Researcher: The target is a toxin from an uncultured Thermomicrobiales bacterium, possibly one domain of it: MPVRNRRLILLPEAGRDVQAALHFTRERWGARQRSKYRSLLYDAMRGLIAYPELGPARDDLFPGCRSLPTGQHTVYYRITDAEIVVVRVLHRHQDAGELIRP

The starting antibody Fv, numbered sequentially along each chain, is: VH: EVQLVESGPALVKPTQTLTLTCSFSGFSVNGGIIRISWIRQPPGKALEWLALINLDDKYDYITYSSSLKTRLTISKDTSKSQVVLTMTNMDPVDTATYYCARLVFNTKRLALFFDLWGRGTLVTVSS VL: QPVLTQPPSASGTPGQRVTISCSGSSSNFGSLFISWYQQVPGTAPKLLIYGNSNRASGVPDRFSGSKSATSASLAISGLQSEDEADYYCAAVDSSKGLYTVFGGGTKLTVL

This is the structural model for those sequences.
């Protein structure tokens, strides 16, 4: 059976990551750019419901990890039967190996 | 100018290995989902997807057609703006026009599709 | 692997509306996004429709796409002689990576 109704879940750290990225965008470029970047990030994460294996495997970070480059950030996630679980949303200059704890 | 150009031999003998190069230009490989697929078409027949490789990350994401995966290898050299496909043990049934095509993801429409195709290169496999 | 089935041929006269169907064999067809490609004889395929119903840039509005849970359709209104071509539906399936499946193609003849 197709798993068409997977839910998108952001873990607390991922939610904080997104809020930090949007706050930085607002301070630097204003409210309009924050809104556009929020849409960019959330549209990409929603795409994972349709294409769970869209991002490359990153089992080097933890078993089942995948990454999805999005704008200046990378969405790190895993797939369960019912969920797309976003673990972190890190800037491309951040070291995922140090910031993502197994 | 945004384009993909296939190159390789026009004639290959049975059992030989085919090597095809897709040269891409006119677009950035950063900031989005960008993949290159190889797709072939035997004369008068349907399109057949062969393989995919990503251009958007140094970490490889590769998928092969399940029926052909033991014969295919795909690789990239983004510094040369090239994707290379090799196909081993060629047979006359592999005679086809070989295309490379760019697969892109539209995040608002939640869709993957081929927005750009090369002109194709005909490969004939004959003794 | 999903199979996309198209009629092998279709025909119409100039000015008519024709439709080309694309049906899926797998239970997940309803969640797939269908794209459509036109191939004029002797040329490479060209994108017409993506995401079930969105026209690609430069494609005339007489081309349209639609999709249901079990079938997708390409419609061509105001048929013109230049529309004589092969038409392919395709989908990207994320099971075991990202596989692309093409339909068998439909040869459209303009009478």
């Amino acid at each position: 059976m197709p798993v068409r109704n997977r839910r998108l879940i952001l873990l607390p750290e991922a939610g904080r990551d997104v809020q930090a990225a949007l706050h930085f965008t607002r301070e630097r470029w204003g409210a309009r750019q924050r809104s556009k970047y929020r849409s960019l990030l959330y549209d990409a994460m929603r795409g994972l419901i349709a294409y769970p294996e869209l991002g490359p495997a990153r089992d080097d970070l933890f078993p089942g990890c995948r990454s999805l480059p999005t704008g200046q950030h990378t969405v790190y996630y895993r797939i369960t039967d019912a969920e797309i679980v976003v673990v972190r949303v890190l800037h491309r200059h951040q070291d995922a190996g140090e910031l993502i704890r197994p | 100018e945004v384009q993909l150009v296939e190159s390789g031999p026009a004639l290959v003998k049975p059992t030989q290995t085919l090597t095809l190069t897709c040269s891409f230009s006119g677009f950035s490989v950063n900031g989005g989902i960008i993949r290159i697929s190889w797709i072939r078409q035997p004369p008068g027949k349907a399109l057949e997807w062969l393989a995919l490789i990503n251009l958007d990350d140094k970490y490889d994401y590769i998928t092969y057609s399940s029926s052909l995966k033991t014969r295919l290898t795909i690789s990239k050299d983004t510094s040369k703006s090239q994707v290379v496909l090799t196909m081993t043990n060629m047979d006359p049934v592999d005679t086809a026009t070989y295309y490379c095509a760019r697969l892109v993801f539209n995040t608002k429409r939640l869709a993957l599709f081929f927005d750009l195709w090369g002109r194709g290169t005909l490969v004939t496999v004959s003794s | 692997q999903p199979v996309l089935t198209q009629p092998p041929s279709a025909s119409g006269t100039p000015g008519q509306r024709v439709t080309i169907s694309c049906s899926g064999s797998s239970s997940n067809f309803g969640s797939l996004f269908i794209s459509w490609y036109q191939q004029v004889p002797g040329t490479a395929p060209k994108l017409l429709i993506y995401g079930n119903s969105n026209r690609a840039s430069g494609v005339p509005d007489r081309f349209s796409g639609s999709k249901s849970a079990t079938s997708a359709s390409l419609a061509i209104s105001g048929l013109q002689s230049e529309d004589e071509a092969d038409y392919y539906c395709a989908a990207v399936d994320s099971s075991k990576g990202l596989y692309t499946v093409f339909g068998g193609g439909t040869k459209l003849t303009v009478l």

Modeller: Every structure and binding outcome here is predicted, and none is measured.

Researcher: Do light serine 27 to threonine, serine 94 to glycine and leucine 98 to aspartate sacrifice predicted binding?

Modeller: Yes, heavily. Light Ser94 and Leu98 in CDR-L3 rest against target Tyr51 and Leu54, so losing their side-chain packing may hurt, but the candidate has no reliable pose.

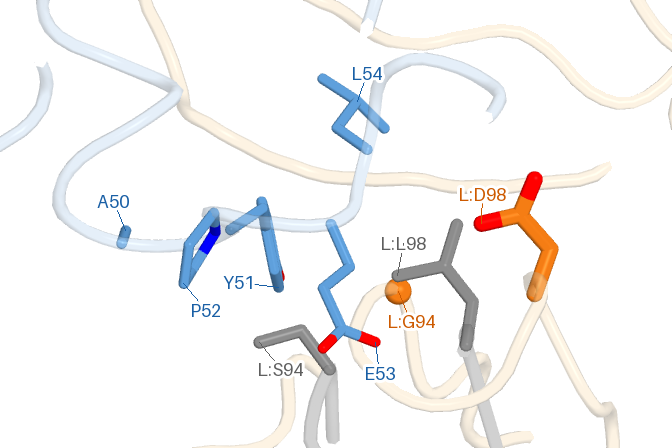
Light Gly94 and Asp98 near target Tyr51 and Leu54, with old side chains gray, new ones orange and the target blue. In every panel, a dashed line is a polar contact in that particular model; the text follows the consensus of the predictions, so the two can differ.

Researcher: Is predicted binding gained or reduced with heavy isoleucine 33 to phenylalanine, aspartate 57 to phenylalanine and leucine 112 to tryptophan?

Modeller: Greatly reduced, with no dependable pose. Heavy Ile33 and Leu112 both meet target Leu54, where larger rings may not fit.

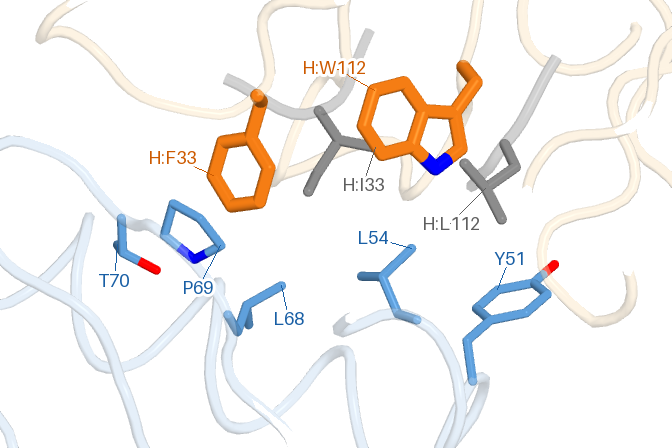
Heavy Phe33 and Trp112 near target Tyr51, Leu54 and Leu68.

Researcher: Is a candidate with heavy arginine 35 to tyrosine, heavy leucine 110 to asparagine and light phenylalanine 33 to glutamate predicted to bind worse?

Modeller: No, far better, and it becomes the parent. Heavy Tyr35 keeps arginine's hydrogen bond to the target Leu54 backbone, without a charge beside that nonpolar residue. Light Glu33 swaps packing for a hydrogen bond to target Tyr51, while heavy Asn110 only grazes the target. The credit can't be divided.

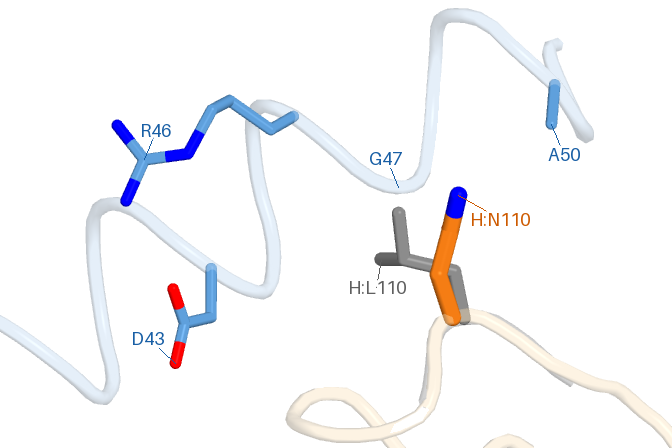
Heavy Asn110 near target Asp43, Arg46, Gly47 and Ala50.

Researcher: What's the predicted outcome of heavy lysine 58 to aspartate, heavy tyrosine 59 to asparagine and light glutamate 33 to valine?

Modeller: A reduction. Light Val33 cannot hydrogen-bond to target Tyr51, and heavy 59 shifts from target Pro56 to Arg58. Either could contribute.

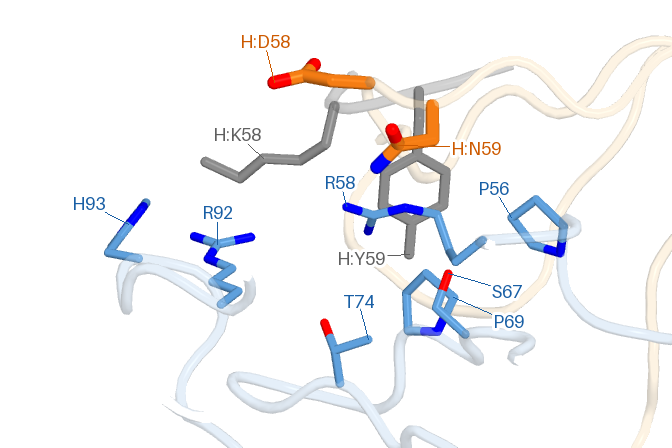
Heavy Asp58 and Asn59 near target Pro56, Arg58 and Arg92.

Researcher: Do heavy tyrosine 59 to leucine, tyrosine 61 to phenylalanine and leucine 112 to isoleucine cost predicted strength?

Modeller: Yes, a great deal. Without a hydroxyl, heavy Phe61 loses the hydrogen bond to the target Glu53 backbone. Both it and heavy Ile112 leave target Leu54, probably loosening the grip on that loop.

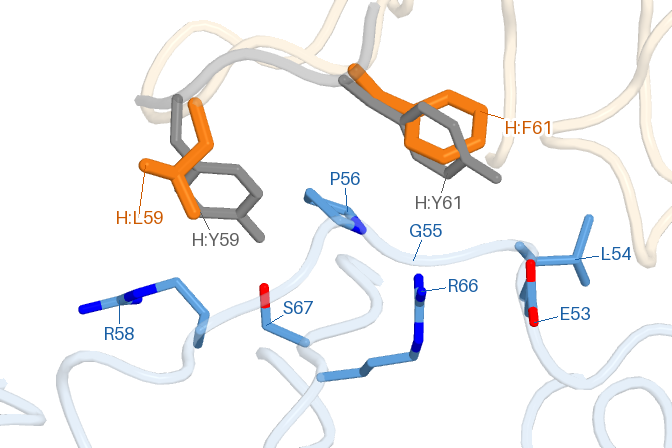
Heavy Leu59 and Phe61 near target Glu53, Pro56 and Arg58.

Researcher: Does predicted binding rise or fall with heavy isoleucine 33 to phenylalanine alone?

Modeller: It falls. This CDR-H1 position keeps target Leu68 and adds Ala44, so the contacts don't explain the loss.

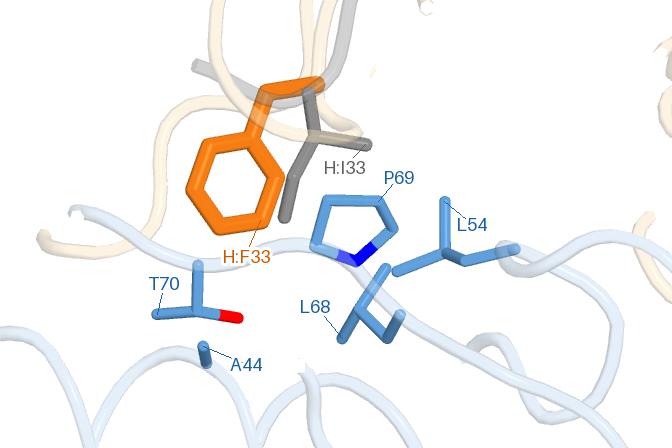
Heavy Phe33 near target Ala44, Leu54 and Leu68.

Researcher: Is heavy tyrosine 59 to threonine predicted to be worse than the parent?

Modeller: No, it is better and is carried forward. Threonine still packs against target Pro56, and heavy Gly31 gains a backbone hydrogen bond with target Gly71. A compact side chain in CDR-H2 may let neighbouring loops settle.

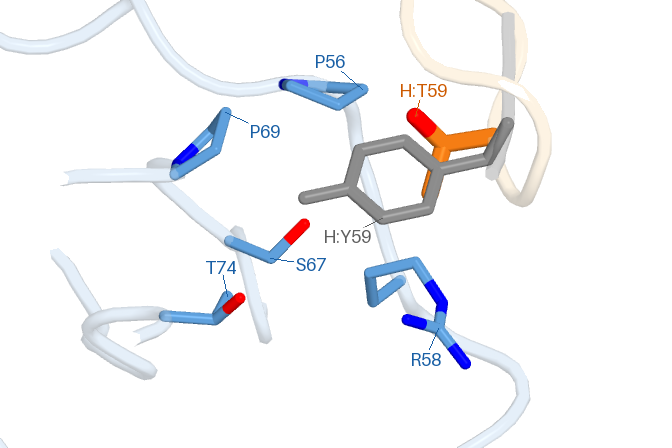
Heavy Thr59 near target Pro56 and Arg58.

Researcher: What's the computed outcome of heavy threonine 107 to alanine, light serine 95 to lysine and light glycine 97 to tryptophan?

Modeller: A large reduction. Heavy Ala107 in CDR-H3 keeps Asp43 on the target's helix but loses Ala44. Light Trp97 gains a backbone hydrogen bond to target Glu53, though its bulk may strain the loop.

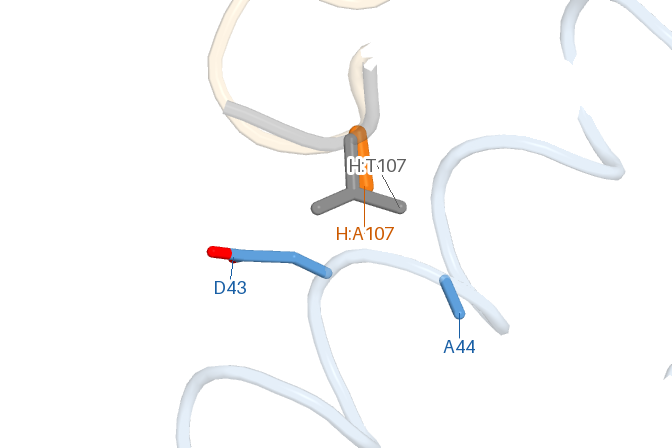
Heavy Ala107 near target Asp43 and Ala44.

Researcher: Do heavy alanine 111 to tyrosine, heavy leucine 112 to phenylalanine and light serine 94 to glycine sacrifice predicted strength?

Modeller: Yes, severely. Heavy Phe112 retains target Tyr51 and Leu54, but heavy Tyr111 finds no lasting contact and light Gly94 only brushes Tyr51. The enclosure around that ring probably suffers.

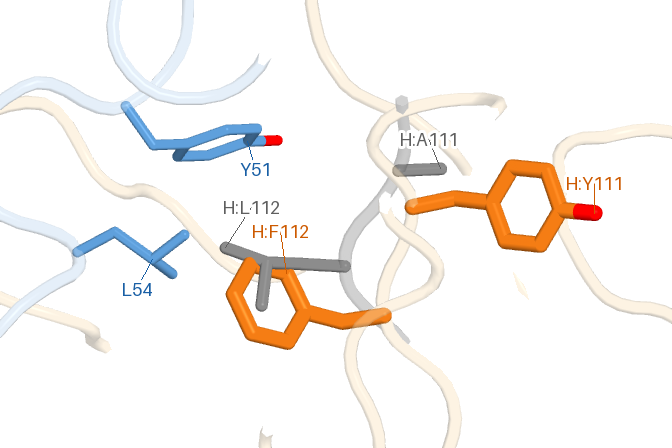
Heavy Tyr111 and Phe112 near target Tyr51 and Leu54.

Researcher: Is modelled binding gained or reduced with heavy asparagine 30 to tyrosine, glycine 31 to phenylalanine and tyrosine 35 to valine?

Modeller: Sharply reduced. Heavy Val35 cannot hydrogen-bond to the target Leu54 backbone, and heavy Phe31 trades a bond with target Gly71 for packing. Both losses may matter.

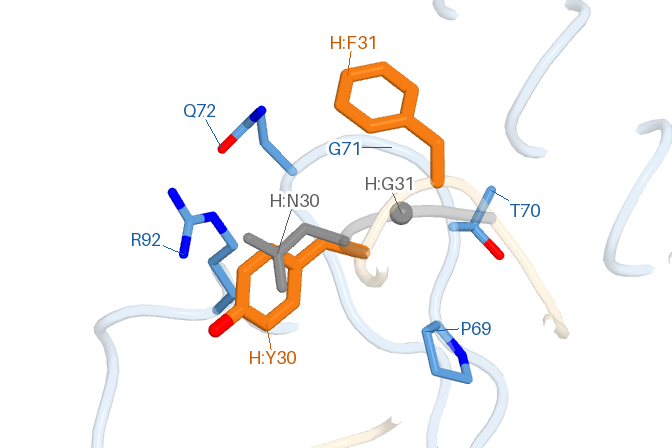
Heavy Tyr30 and Phe31 near target Gly71 and Arg92.

Researcher: Is predicted binding worse with heavy asparagine 30 to arginine, isoleucine 33 to methionine and tyrosine 35 to alanine, plus light glutamate 33 to aspartate?

Modeller: Yes, far worse, and the pose is uncertain. Heavy Ala35 cannot keep tyrosine's hydrogen bond, light Asp33 may fall short of target Tyr51, and heavy Arg30 could repel target Arg92.

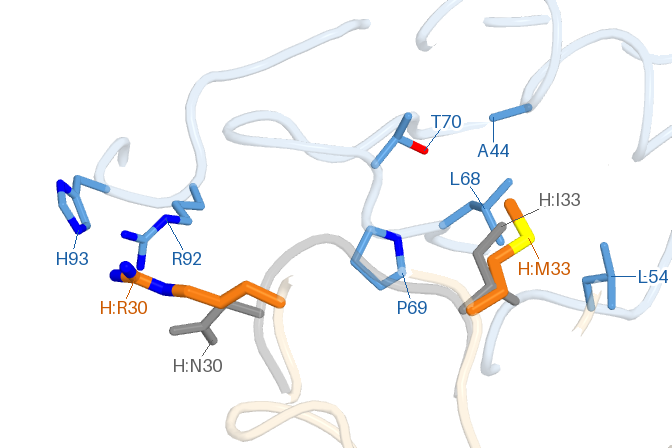
Heavy Arg30 and Met33, laid onto the parent's pose, near target Leu68 and Arg92.

Researcher: What's the predicted outcome of heavy isoleucine 33 to phenylalanine in the current parent?

Modeller: A reduction again. The ring adds target Ala44 and Leu54 to Leu68, and heavy Lys108 gains a salt bridge with target Asp43, while heavy Lys58 loses a hydrogen bond to target Arg92. Shape may matter more here than added contact.

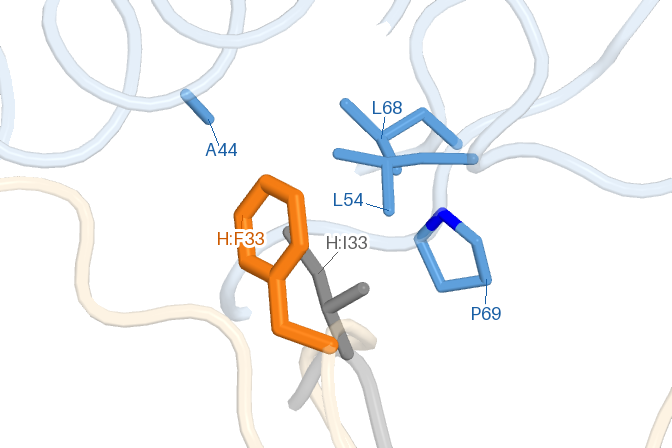
Heavy Phe33 near target Ala44, Leu54 and Leu68.

Researcher: Do heavy glycine 32 to leucine, asparagine 54 to serine and tyrosine 61 to phenylalanine, plus light serine 95 to aspartate, cost predicted strength?

Modeller: Yes, greatly, and no trustworthy pose emerges. Heavy Phe61 again lacks the hydroxyl that bonds to target Glu53, and light Asp95 might repel that same acid.

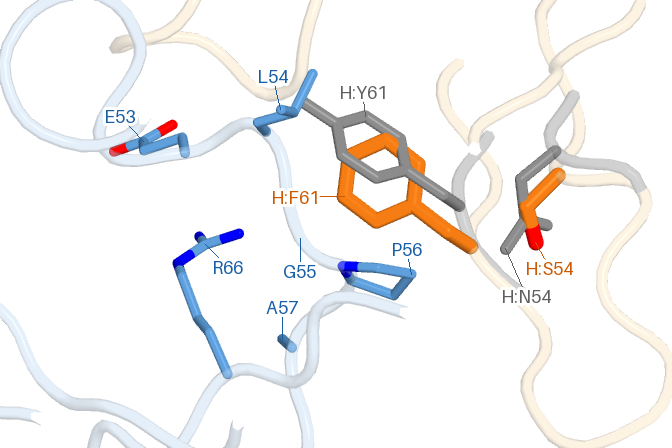
Heavy Ser54 and Phe61 near target Glu53, Gly55 and Pro56.

Researcher: Is predicted binding gained or reduced with heavy glycine 31 to serine, asparagine 110 to arginine and phenylalanine 114 to leucine, plus light serine 31 to arginine?

Modeller: Gained, making this the parent. Where asparagine hardly touched, heavy Arg110 lies along the target's helix and forms a salt bridge with Asp43, despite the like charge of nearby Arg46. Light Arg31 reaches target Val3. Heavy Ser31 loses the bond with target Gly71, and heavy Leu114 makes no stable contact.

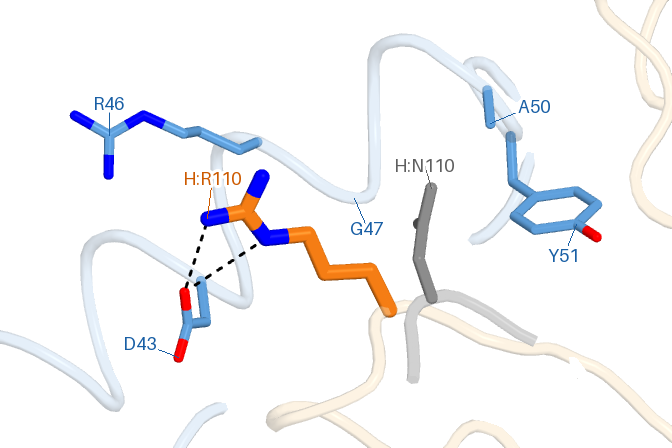
Heavy Arg110 near target Asp43, Arg46 and Gly47.

Researcher: Is a candidate with heavy threonine 59 to lysine, light serine 27 to threonine and light glycine 97 to phenylalanine expected to bind worse?

Modeller: Yes, much worse. Heavy Lys59 reaches target Arg58, possibly bringing repulsion. Light Phe97 adds packing on target Glu53, but light Ser94 loses its hydrogen bond there and light Val92 leaves target Tyr51.

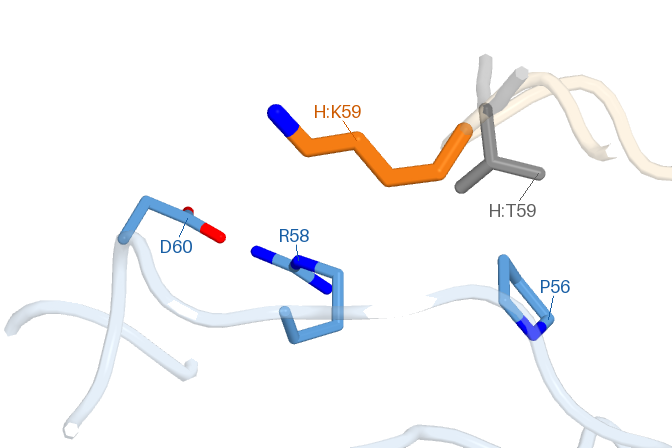
Heavy Lys59 near target Pro56, Arg58 and Asp60.

Researcher: What's the predicted outcome of heavy arginine 110 to leucine?

Modeller: A reduction. Leucine forms no salt bridge with target Asp43 and merely skims the helix. This single substitution suggests that arginine's charge and reach contribute.

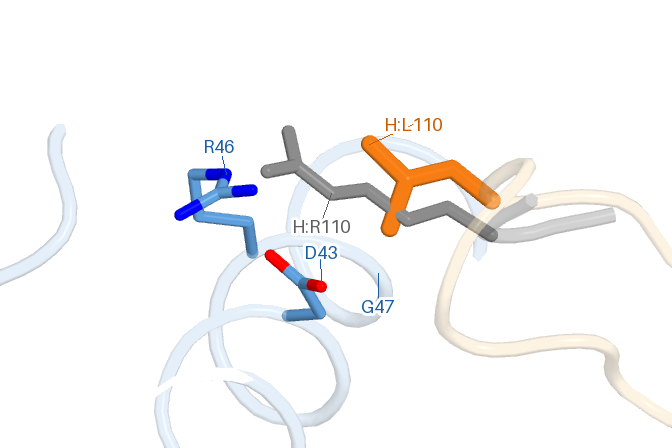
Heavy Leu110 near target Asp43, Arg46 and Gly47.

Researcher: Does light serine 27 to aspartate sacrifice predicted strength?

Modeller: No, it is about the same, and the parent stays. Serine grazes target Met1 and Val3, and aspartate only Val3, so this CDR-L1 position seems peripheral.

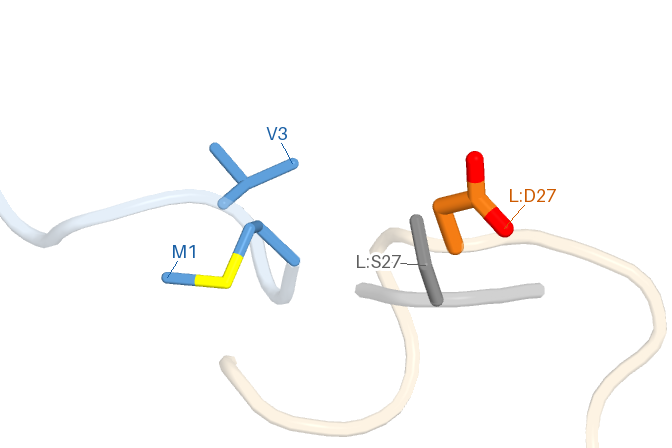
Light Asp27 near target Met1 and Val3.

Researcher: Is predicted binding gained or reduced with heavy threonine 59 to leucine, light valine 92 to tyrosine and light glycine 97 to isoleucine?

Modeller: Greatly reduced. Light Tyr92 keeps target Tyr51, and heavy Leu59 extends to target Arg58. However, light 94 and 97 both lose hydrogen bonds to target Glu53, and heavy Arg110 loses its salt bridge, suggesting that the added bulk unsettles the interface.

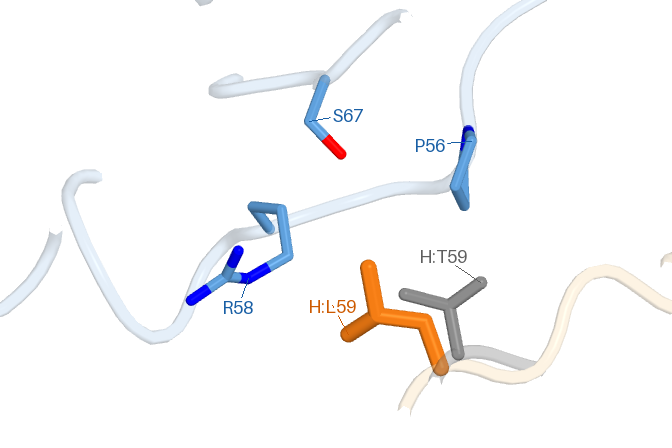
Heavy Leu59 near target Pro56, Arg58 and Ser67.

Researcher: Which design is best overall?

Modeller: The current parent, predicted to bind far better than the start, with a confidently modelled interface: VH: EVQLVESGPALVKPTQTLTLTCSFSGFSVNSGIIYISWIRQPPGKALEWLALINLDDKTDYITYSSSLKTRLTISKDTSKSQVVLTMTNMDPVDTATYYCARLVFNTKRRALFLDLWGRGTLVTVSS VL: QPVLTQPPSASGTPGQRVTISCSGSSSNFGRLEISWYQQVPGTAPKLLIYGNSNRASGVPDRFSGSKSATSASLAISGLQSEDEADYYCAAVDSSKGLYTVFGGGTKLTVL

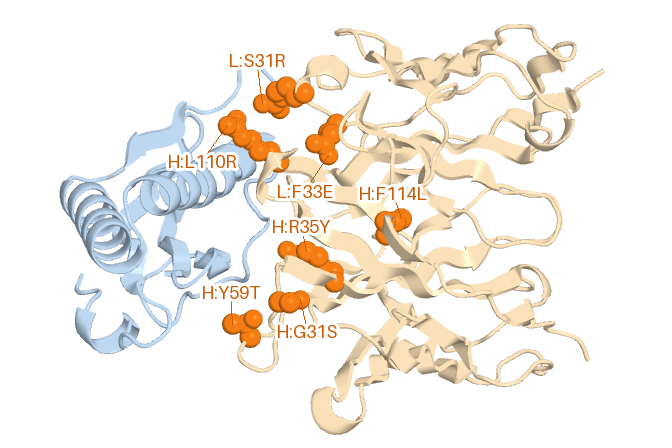
The final complex, with the target pale blue, the binder pale orange and side chains that differ from the start as orange spheres.

Researcher: What does this target want from a binder?

Modeller: The predictions favor nonpolar packing around target Tyr51 and Leu54, supplied by heavy Phe105 and Leu112 and light Val92 and Leu98. Around it they favor hydrogen bonds: heavy Tyr35 and Tyr61 to the backbone of target Leu54 and Glu53, light Glu33 to target Tyr51, and small light Ser94 and Gly97 to target Glu53.

Single substitutions support isoleucine over phenylalanine at heavy 33, compact threonine over tyrosine at heavy 59, and arginine over leucine at heavy 110, facing target Asp43. The predictions also discourage removing those tyrosine hydroxyls or enlarging light 97 and heavy 112, though that evidence comes only from combined substitutions.